The nanobody covered a largely helical surface of a DUF7344 domain-containing protein from Halalkalicoccus paucihalophilus, where aromatic and aliphatic side chains lay among glutamates, next to the C-terminal tail.

Target sequence: MTERNPVSPITLSLETIFELLSERRRRYTLYALYETENDGIYLDEPASHVAQLEAPDDQSSTEPVEPYLQEQCLPTLADANVINYDPRTNAVHYWQNPSLEEWVEHAAFKENKLDW

Starting nanobody: EVQLQASGGGFVQPGGSLRLSCAASGATFNIKGTGWFRQAPGKEREFVSAIFKHSTTLHYYADSVKGRFTISRDNSKNTVYLQMNSLRAEDTATYYCAWSLELLPFDPSAYWGQGTQVTVSS

Predicted complex (target, then binder):
């Protein structure tokens, strides 16, 4: 009961980490995955979280969140071995990576520091 | 539930040092970040410093305290520290620690310690 998501055995390069963090919606997806308490979730959970993160901004996205995650964010994260994603069921399994998560924490702080 | 205890405040002369402690007990595994905040009489509570769950070298400071204050963490004791050096009269305030369950937005009211008074006076 003390471990929620498994820790990844994969070492990510710095280039991969920065590539994953280079796009806003992919960062928001990573924030949602970082905050999840459960292993094995479905696409609707990170999609809802991303939508919540976008709502306070003056920028309205012109693309629906769920299809964007299906087509862009989740496949990219799966290719980097950050998640396992089954597009038939939309099941998502997040693999914790402490090095990636350190940079996720930094990015989140930088994006939110003006809202203290 | 997490319970926080902030301590280590006191009276000190300008240029002096104090170390504040924020000890947590209870179920702490979901905590995403820990922050120090302060409030002087008649002023809004303001951010001082923060440290996040996986940060090893990246720590955050308000501009007014950079170079003088150092945040650190001892995970074996579930305790976060704020070492305050070169204290000034302007640092006089009640200092509060908070632990957050949310990365974004960082919500210091999720778990909020009682404050500890720091008074810097000649």
């Amino acid at each position: 009961m003390t471990e929620r998501n498994p820790v990844s055995p994969i070492t990510l390069s710095l280039e991969t980490i920065f590539e994953l963090l280079s796009e806003r919606r992919r960062r928001y997806t990573l924030y949602a995955l970082y905050e999840t308490e459960n292993d094995g979730i479905y696409l609707d959970e990170p999609a809802s979280h991303v939508a919540q993160l976008e709502a306070p901004d003056d920028q309205s996205s012109t693309e629906p969140v769920e299809p964007y995650l299906q087509e862009q964010c989740l496949p990219t994260l799966a290719d980097a071995n950050v998640i396992n994603y089954d597009p038939r069921t939309n099941a998502v399994h997040y693999w914790q990576n402490p090095s990636l998560e350190e940079w996720v924490e930094h990015a989140a702080f930088k994006e939110n520091k003006l809202d203290w | 539930e997490v319970q926080l205890q902030a301590s280590g405040g006191g009276f000190v002369q300008p240029g002096g040092s104090l170390r504040l402690s924020c000890a947590a007990s209870g179920a702490t595994f979901n905590i995403k970040g820990t922050g120090w905040f302060r409030q002087a009489p008649g002023k809004e509570r303001e951010f001082v410093s923060a440290i996040f769950k996986h940060s090893t070298t990246l720590h955050y400071y308000a501009d007014s305290v950079k170079g003088r204050f150092t945040i650190s963490r001892d995970n074996s004791k579930n305790t976060v520290y704020l070492q305050m050096n070169s204290l000034r009269a302007e640092d006089t305030a009640t200092y509060y620690c908070a632990w957050s369950l949310e990365l974004l937005p960082f919500d210091p009211s999720a778990y909020w310690g009682q404050g500890t008074q720091v008074t810097v006076s000649s």

The binder's CDR2 lay along the helix bearing target E101, E102 and E105, while CDR3 placed L103 and L104 against target Y31, Y34, E35 and A108. Framework aromatics covered target H106, F109 and W116. Numbering is sequential along each chain, not by an antibody scheme. All structures, and the effect of every mutation, came from a model's predictions rather than from measurement.

## Variant 1: positions 52 and 105

Mutating F to Y at position 52 and P to S at position 105 made the nanobody far less likely to bind, by the model. F52 had rested on target E105 and F109, while P105 only grazed target N112. The variant could not be placed reliably, so the cost of the added hydroxyl could not be told from that of the lost proline.

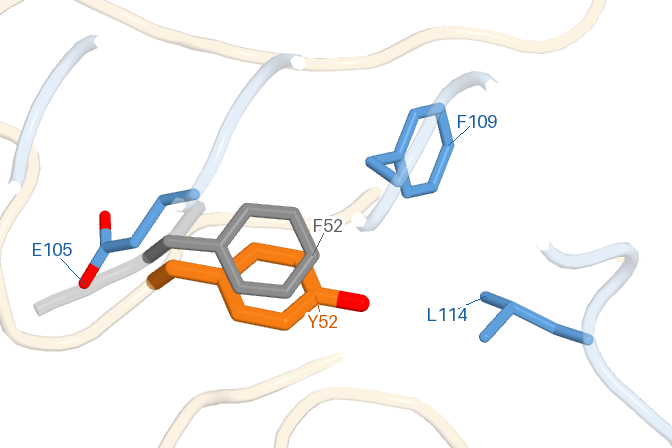
F to Y at position 52, with the old side chain in gray, the new one in orange and target E105, F109 and L114 in blue. These views use one predicted model apiece and draw its polar contacts as dashes; the description keeps to bonds found in a majority of the models.

## Variant 2: positions 57 and 103

With T to N at position 57 and L to P at position 103, predicted binding became much less likely. T57 was peripheral, but L103 had packed among target Y34, E35, V104, E105 and A108, its backbone hydrogen-bonded to E35. No dependable pose emerged. Proline lacks an amide hydrogen and restricts the backbone, which may have disrupted that arrangement.

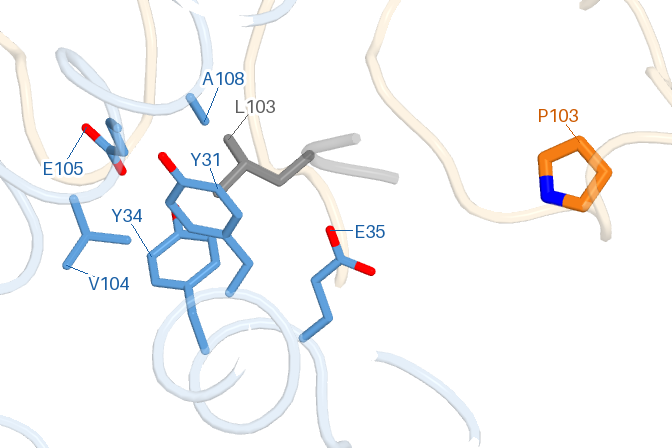
L to P at position 103, laid onto the earlier pose beside target Y34, E35 and A108.

## Variant 3: positions 103 and 106

The model judged L to V at position 103, with F to G at position 106, less likely to bind. Its placement was uncertain. Valine may have fallen short of leucine's reach toward target Y34 and A108, and although F106 only brushed target N112 and W116, glycine could have loosened the loop.

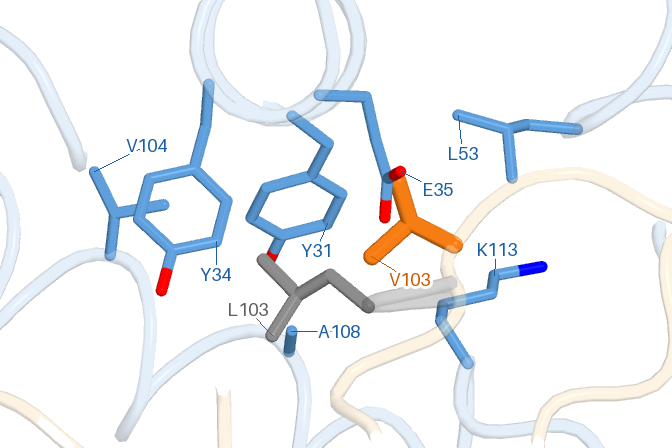
L to V at position 103, near target Y34, E35, V104 and A108.

## Variant 4: positions 57 and 103

T to K at position 57 and L to M at position 103 lowered the modelled chance of binding. T57 had hardly reached target E102, and without a trustworthy pose there was no evidence that lysine paired with it. Methionine is hydrophobic but more flexible than leucine, and perhaps settled less well against target Y34.

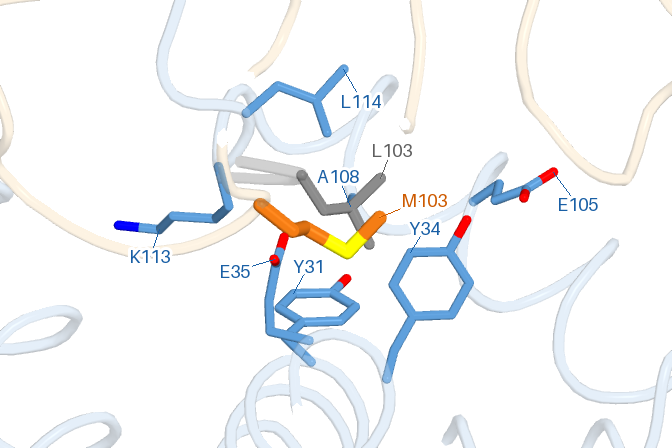
L to M at position 103, among target Y31, Y34, E35 and A108.

## Variant 5: positions 103 and 104

Changing L to M at both positions 103 and 104 left the nanobody less likely to bind in the prediction. L104 had extended its neighbour's hydrophobic patch toward target Y31, L53 and N112. Flexible chains might cost more to order there, though the complex was too uncertain to show what happened.

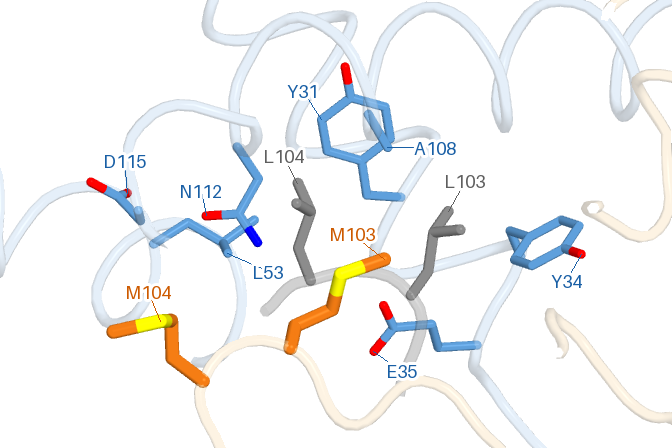
L to M at positions 103 and 104, superposed on the earlier pose with target Y31, Y34, L53 and A108.

## Variant 6: positions 54 and 58

H to N at position 54 plus L to K at position 58 sharply reduced the computed likelihood of binding. H54 had packed against target Y34 and hydrogen-bonded to target E101 and E105, while L58 leaned on target H106. The model found no convincing pose. Asparagine may have been too small to combine histidine's packing and polar roles.

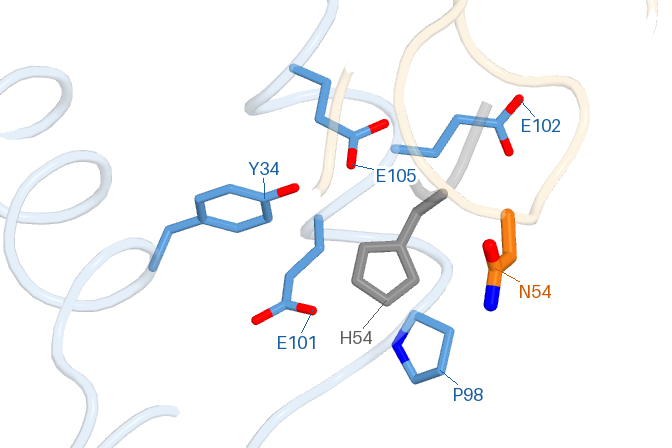
H to N at position 54, laid onto the earlier pose with target Y34, E101 and E105.

## Variant 7: positions 103 and 106

After L to Y at position 103 and F to L at position 106, binding was about as likely as before, by the model. Tyrosine retained target Y34 and A108 and reached Y31 and L114, but lost the backbone bond to E35. L106 skimmed target Q52 and P56. Binder S100 gained hydrogen bonds to target D115 as binder T56 lost its own to target E102. These exchanges apparently balanced, and the starting sequence remained the working design.

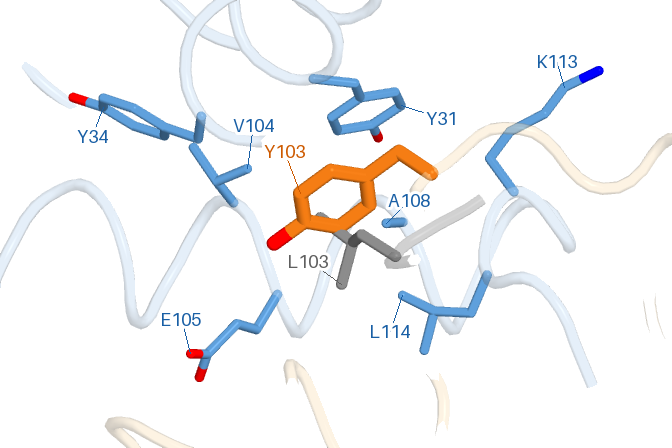
L to Y at position 103, with target Y31, Y34, A108 and L114.

## Variant 8: positions 54 and 55

The variant carrying H to Y at position 54 and S to A at position 55 was predicted to be far less likely to bind. Both original residues had made backbone hydrogen bonds to target E105. No reliable pose resulted, but tyrosine, like asparagine, may have been unable to match histidine's fit among the glutamates.

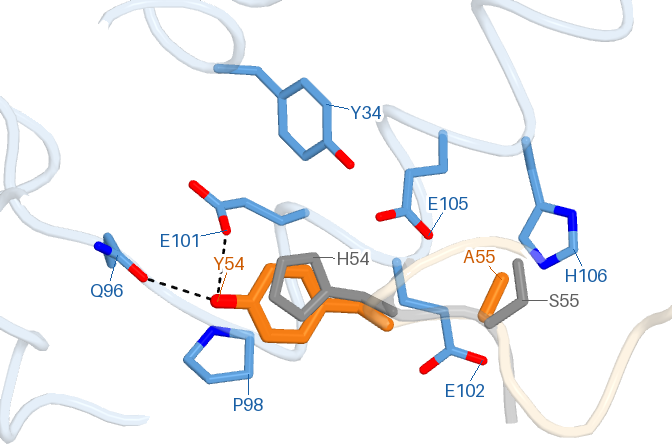
H to Y at position 54 and S to A at position 55, beside target E101, E102 and E105.

## Variant 9: positions 104 and 105

Mutating L to F at position 104 and P to R at position 105 made the nanobody far more likely to bind, by the model. F104 kept target Y31 and A108, gave up L53, N112 and the backbone bond to E35, and spread across Y34, E35, K113 and L114. Where proline had scarcely met the target, R105 formed a salt bridge with its D115.

Elsewhere, binder K32 gained salt bridges to target E35 and E37, and binder A50 met target W116, although T56 lost its bonds to target E102. The ring plausibly joined the helices to the tail while arginine secured the tail's acid, but neither mutation was tested alone. Both entered the working design.

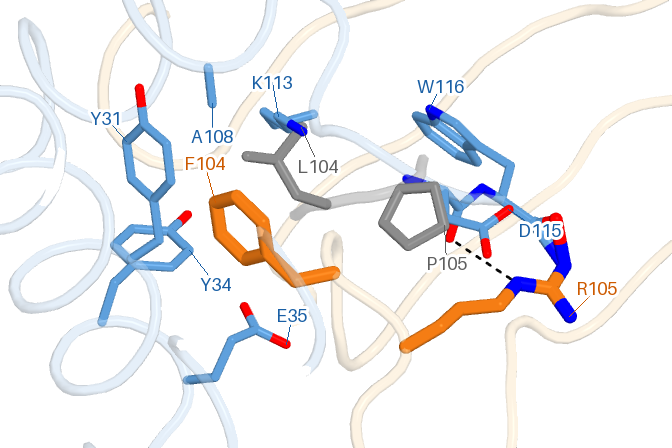
L to F at position 104 and P to R at position 105, with target Y31, Y34, K113 and D115.

## Variant 10: positions 53 and 102

K to R at position 53, together with E to S at position 102, raised the predicted likelihood of binding. Binder E102 had sat close to the like charge of target E35, and serine replaced that encounter with a hydrogen bond. K53 had been near target R4. R53 no longer was, but it also lost the backbone bond to target E105. Relief of repulsion at either site could explain the gain, and both mutations were carried forward.

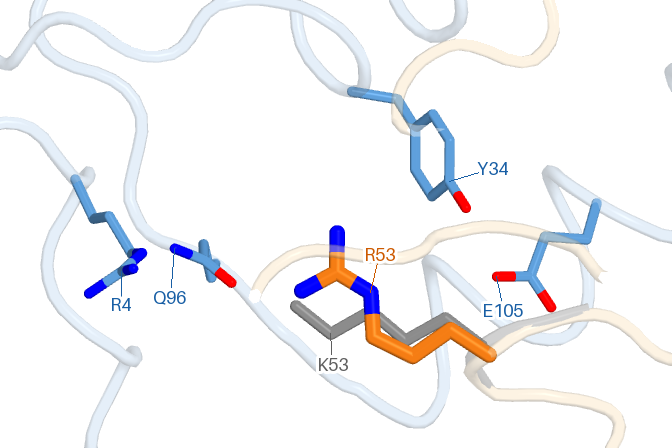
K to R at position 53, with target R4, Y34 and E105.

## Variant 11: positions 33 and 107

Against this new working design, G to A at position 33 and D to E at position 107 made modelled binding less likely. The added methyl packed against target W116, while position 107 made no lasting contact either way. Binder S100 lost W116, and binder L103 lost target L114, suggesting that even a methyl disturbed the seating of the tail.

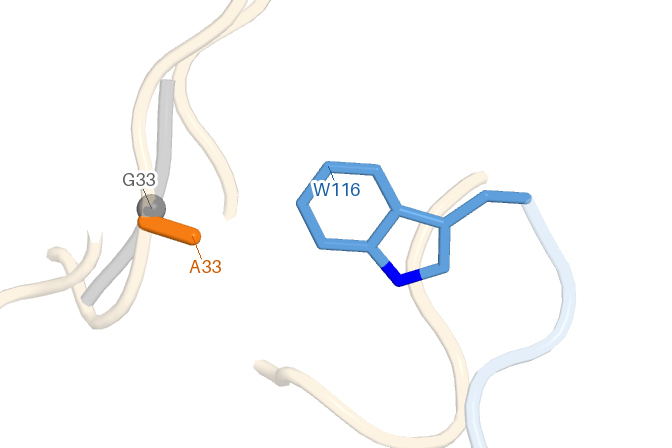
G to A at position 33, next to target W116.

## Variant 12: positions 33 and 106

Pairing G to A at position 33 with F to Y at position 106 cut the predicted chance of binding steeply. In the working design, F106 had come to lie against target A32, E35, H49 and L53. Tyrosine left that patch, perhaps because its hydroxyl could not be accommodated. A33 again met target W116, which binder L103 now lost.

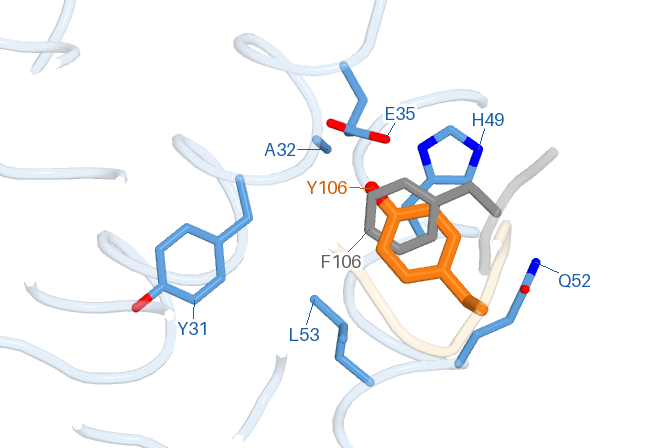
F to Y at position 106, with target A32, E35, H49 and L53.

## Variant 13: positions 106 and 110

F to Y at position 106 and A to S at position 110 gave a nanobody less likely to bind, according to the model. Y106 again abandoned the phenylalanine's patch, merely brushing target D115. Position 110 had no stable contact before or after, making the tyrosine the likelier cause.

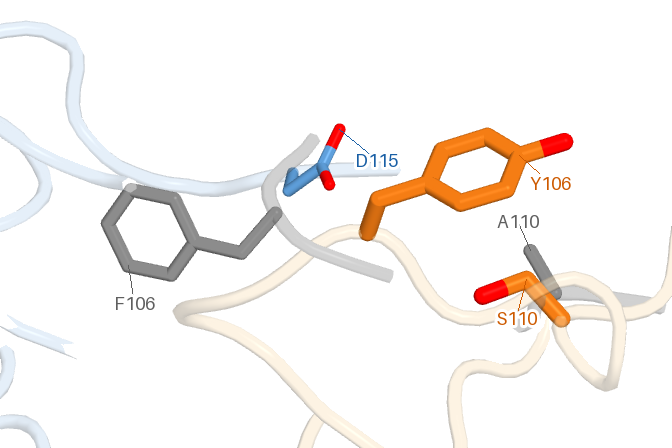
F to Y at position 106 and A to S at position 110, with target D115 and the old binder laid onto the new pose.

## Variant 14: positions 55 and 105

The computed chance of binding fell a long way with S to L at position 55 and R to F at position 105. Leucine packed against target E102 and H106 and kept the backbone bond to E105, but lost serine's side-chain hydrogen bonds. F105 rested on target W116 without the salt bridge to D115. Hydrophobic contact seemed a poor exchange for polar pairing at these acidic sites.

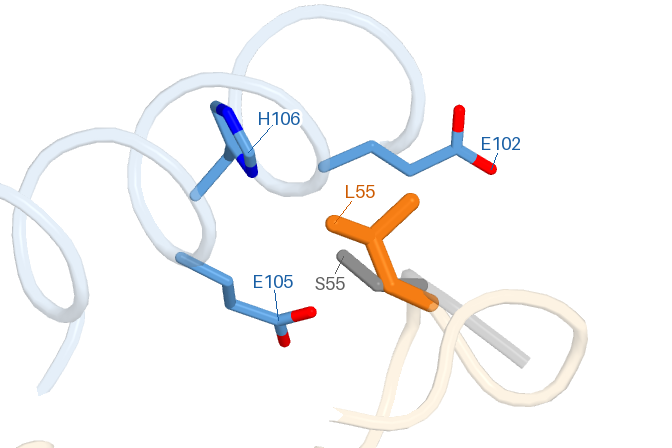
S to L at position 55, beside target E102, E105 and H106.

## Variant 15: positions 101 and 103

With L to R at position 101 and L to K at position 103, the model considered binding far less likely. L101 had been marginal, whereas L103 lay against target Y34, L114 and W116. The variant had no credible placement. Despite the acids nearby, lysine probably brought a charge into a site better suited to nonpolar packing.

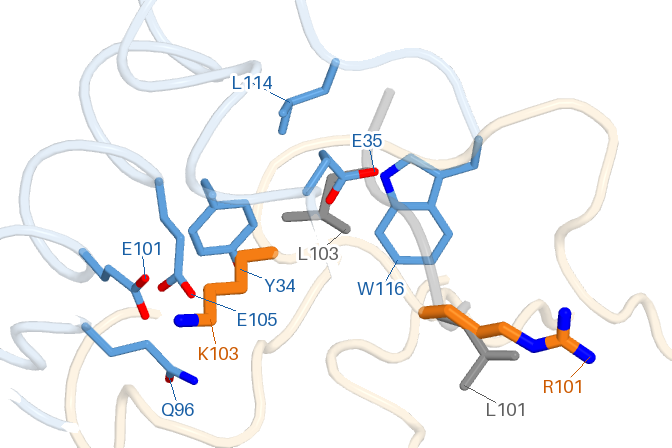
L to R at position 101 and L to K at position 103, overlaid on the earlier pose with target Y34, E35 and W116.

## Variant 16: positions 104 and 105

F to L at position 104 and R to S at position 105 made predicted binding much less likely. Leucine touched target Y31, E35 and L53 but not K113 or L114, and serine hardly reached D115. Binder L103 also lost its backbone bond to target D115, consistent with a general release of the tail.

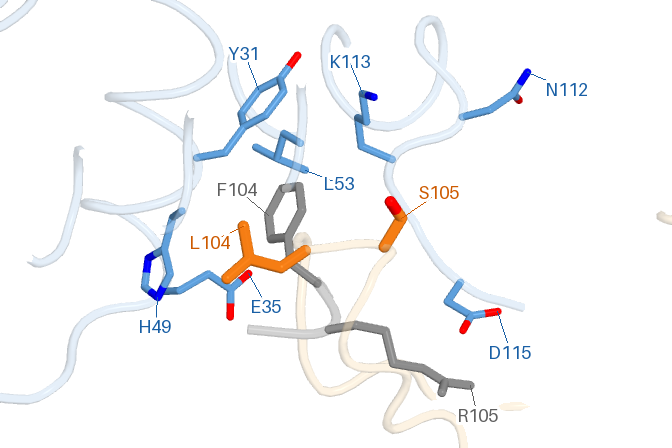
F to L at position 104 and R to S at position 105, with target Y31, L53, K113 and D115.

## Variant 17: positions 101 and 104

Combining L to F at position 101 with F to L at position 104 greatly lowered the modelled likelihood of binding. F101 found no consistent partner. L104 regained its backbone bond to target E35 but lost Y34, A108, K113 and L114. Since R105 was still present, this suggested that the ring at 104 mattered in itself, although F101 may have contributed.

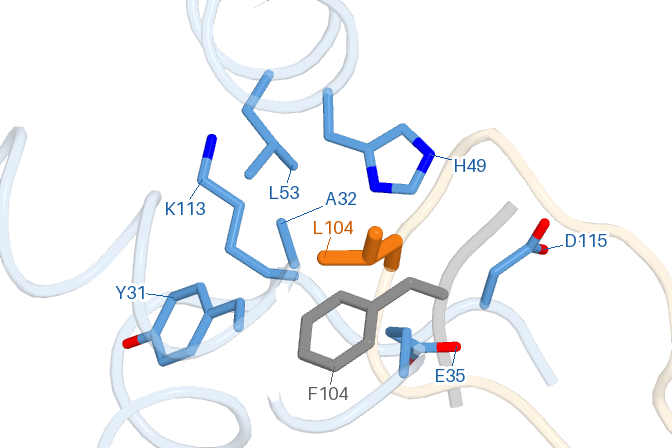
F to L at position 104, among target Y31, E35, L53 and K113.

## Variant 18: positions 100 and 103

S to T at position 100 and L to R at position 103 left the nanobody far less likely to bind, by the model. Both original residues had packed against target W116. The pose was unresolved, so crowding by threonine and burial of arginine's charge remained only possible explanations.

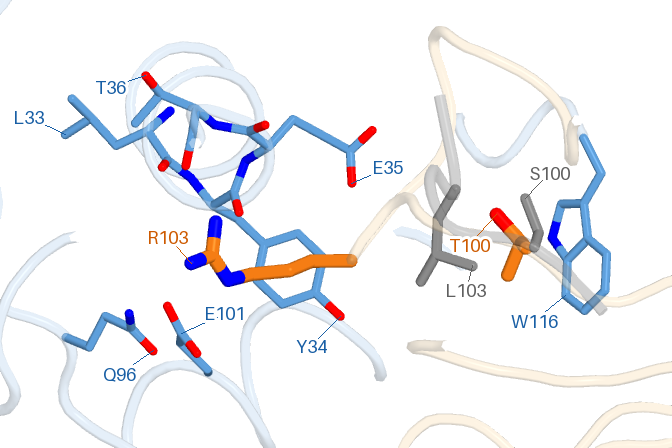
S to T at position 100 and L to R at position 103, laid onto the earlier pose near target Y34, E35 and W116.

## The resulting design

Variant 10 was the best overall, carrying K to R at position 53, E to S at position 102, L to F at position 104 and P to R at position 105. It was predicted to be far more likely to bind than the start, with moderate confidence in the interface.

Final nanobody: EVQLQASGGGFVQPGGSLRLSCAASGATFNIKGTGWFRQAPGKEREFVSAIFRHSTTLHYYADSVKGRFTISRDNSKNTVYLQMNSLRAEDTATYYCAWSLSLFRFDPSAYWGQGTQVTVSS

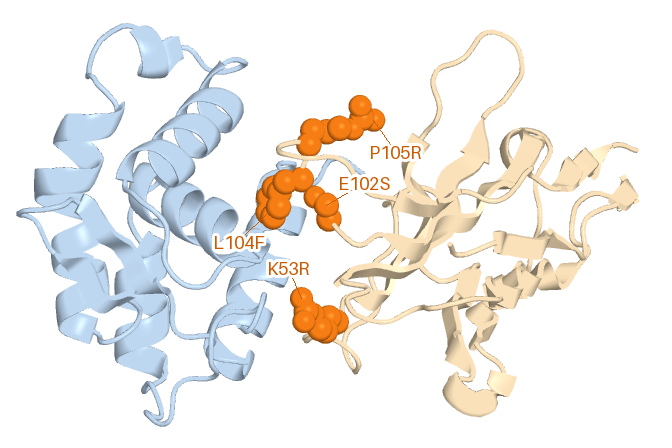
The final complex, with the target in pale blue, the binder in pale orange and side chains that differ from the start as orange spheres.

The predictions favored a CDR3 that tied the target's helices to its tail: leucine at 103 against target Y34, L114 and W116, phenylalanine at 104 spanning target Y31 and L114, arginine at 105 for target D115, and phenylalanine at 106 beside target H49 and L53. Facing the glutamates, they favored histidine at 54 and serine at 55 and 102. Binder F37, F47, F52 and Y60 supplied aromatic cover for target H106, F109 and W116, while glycine at 33 appeared to leave room for the tail.

Because mutations came in pairs, each preference remained an inference. The predictions argued against an acid beside target E35, proline or a positive charge at 103, a return to leucine at 104, a hydroxyl on the ring at 106, and hydrophobic replacements for the polar partners of the target's acids.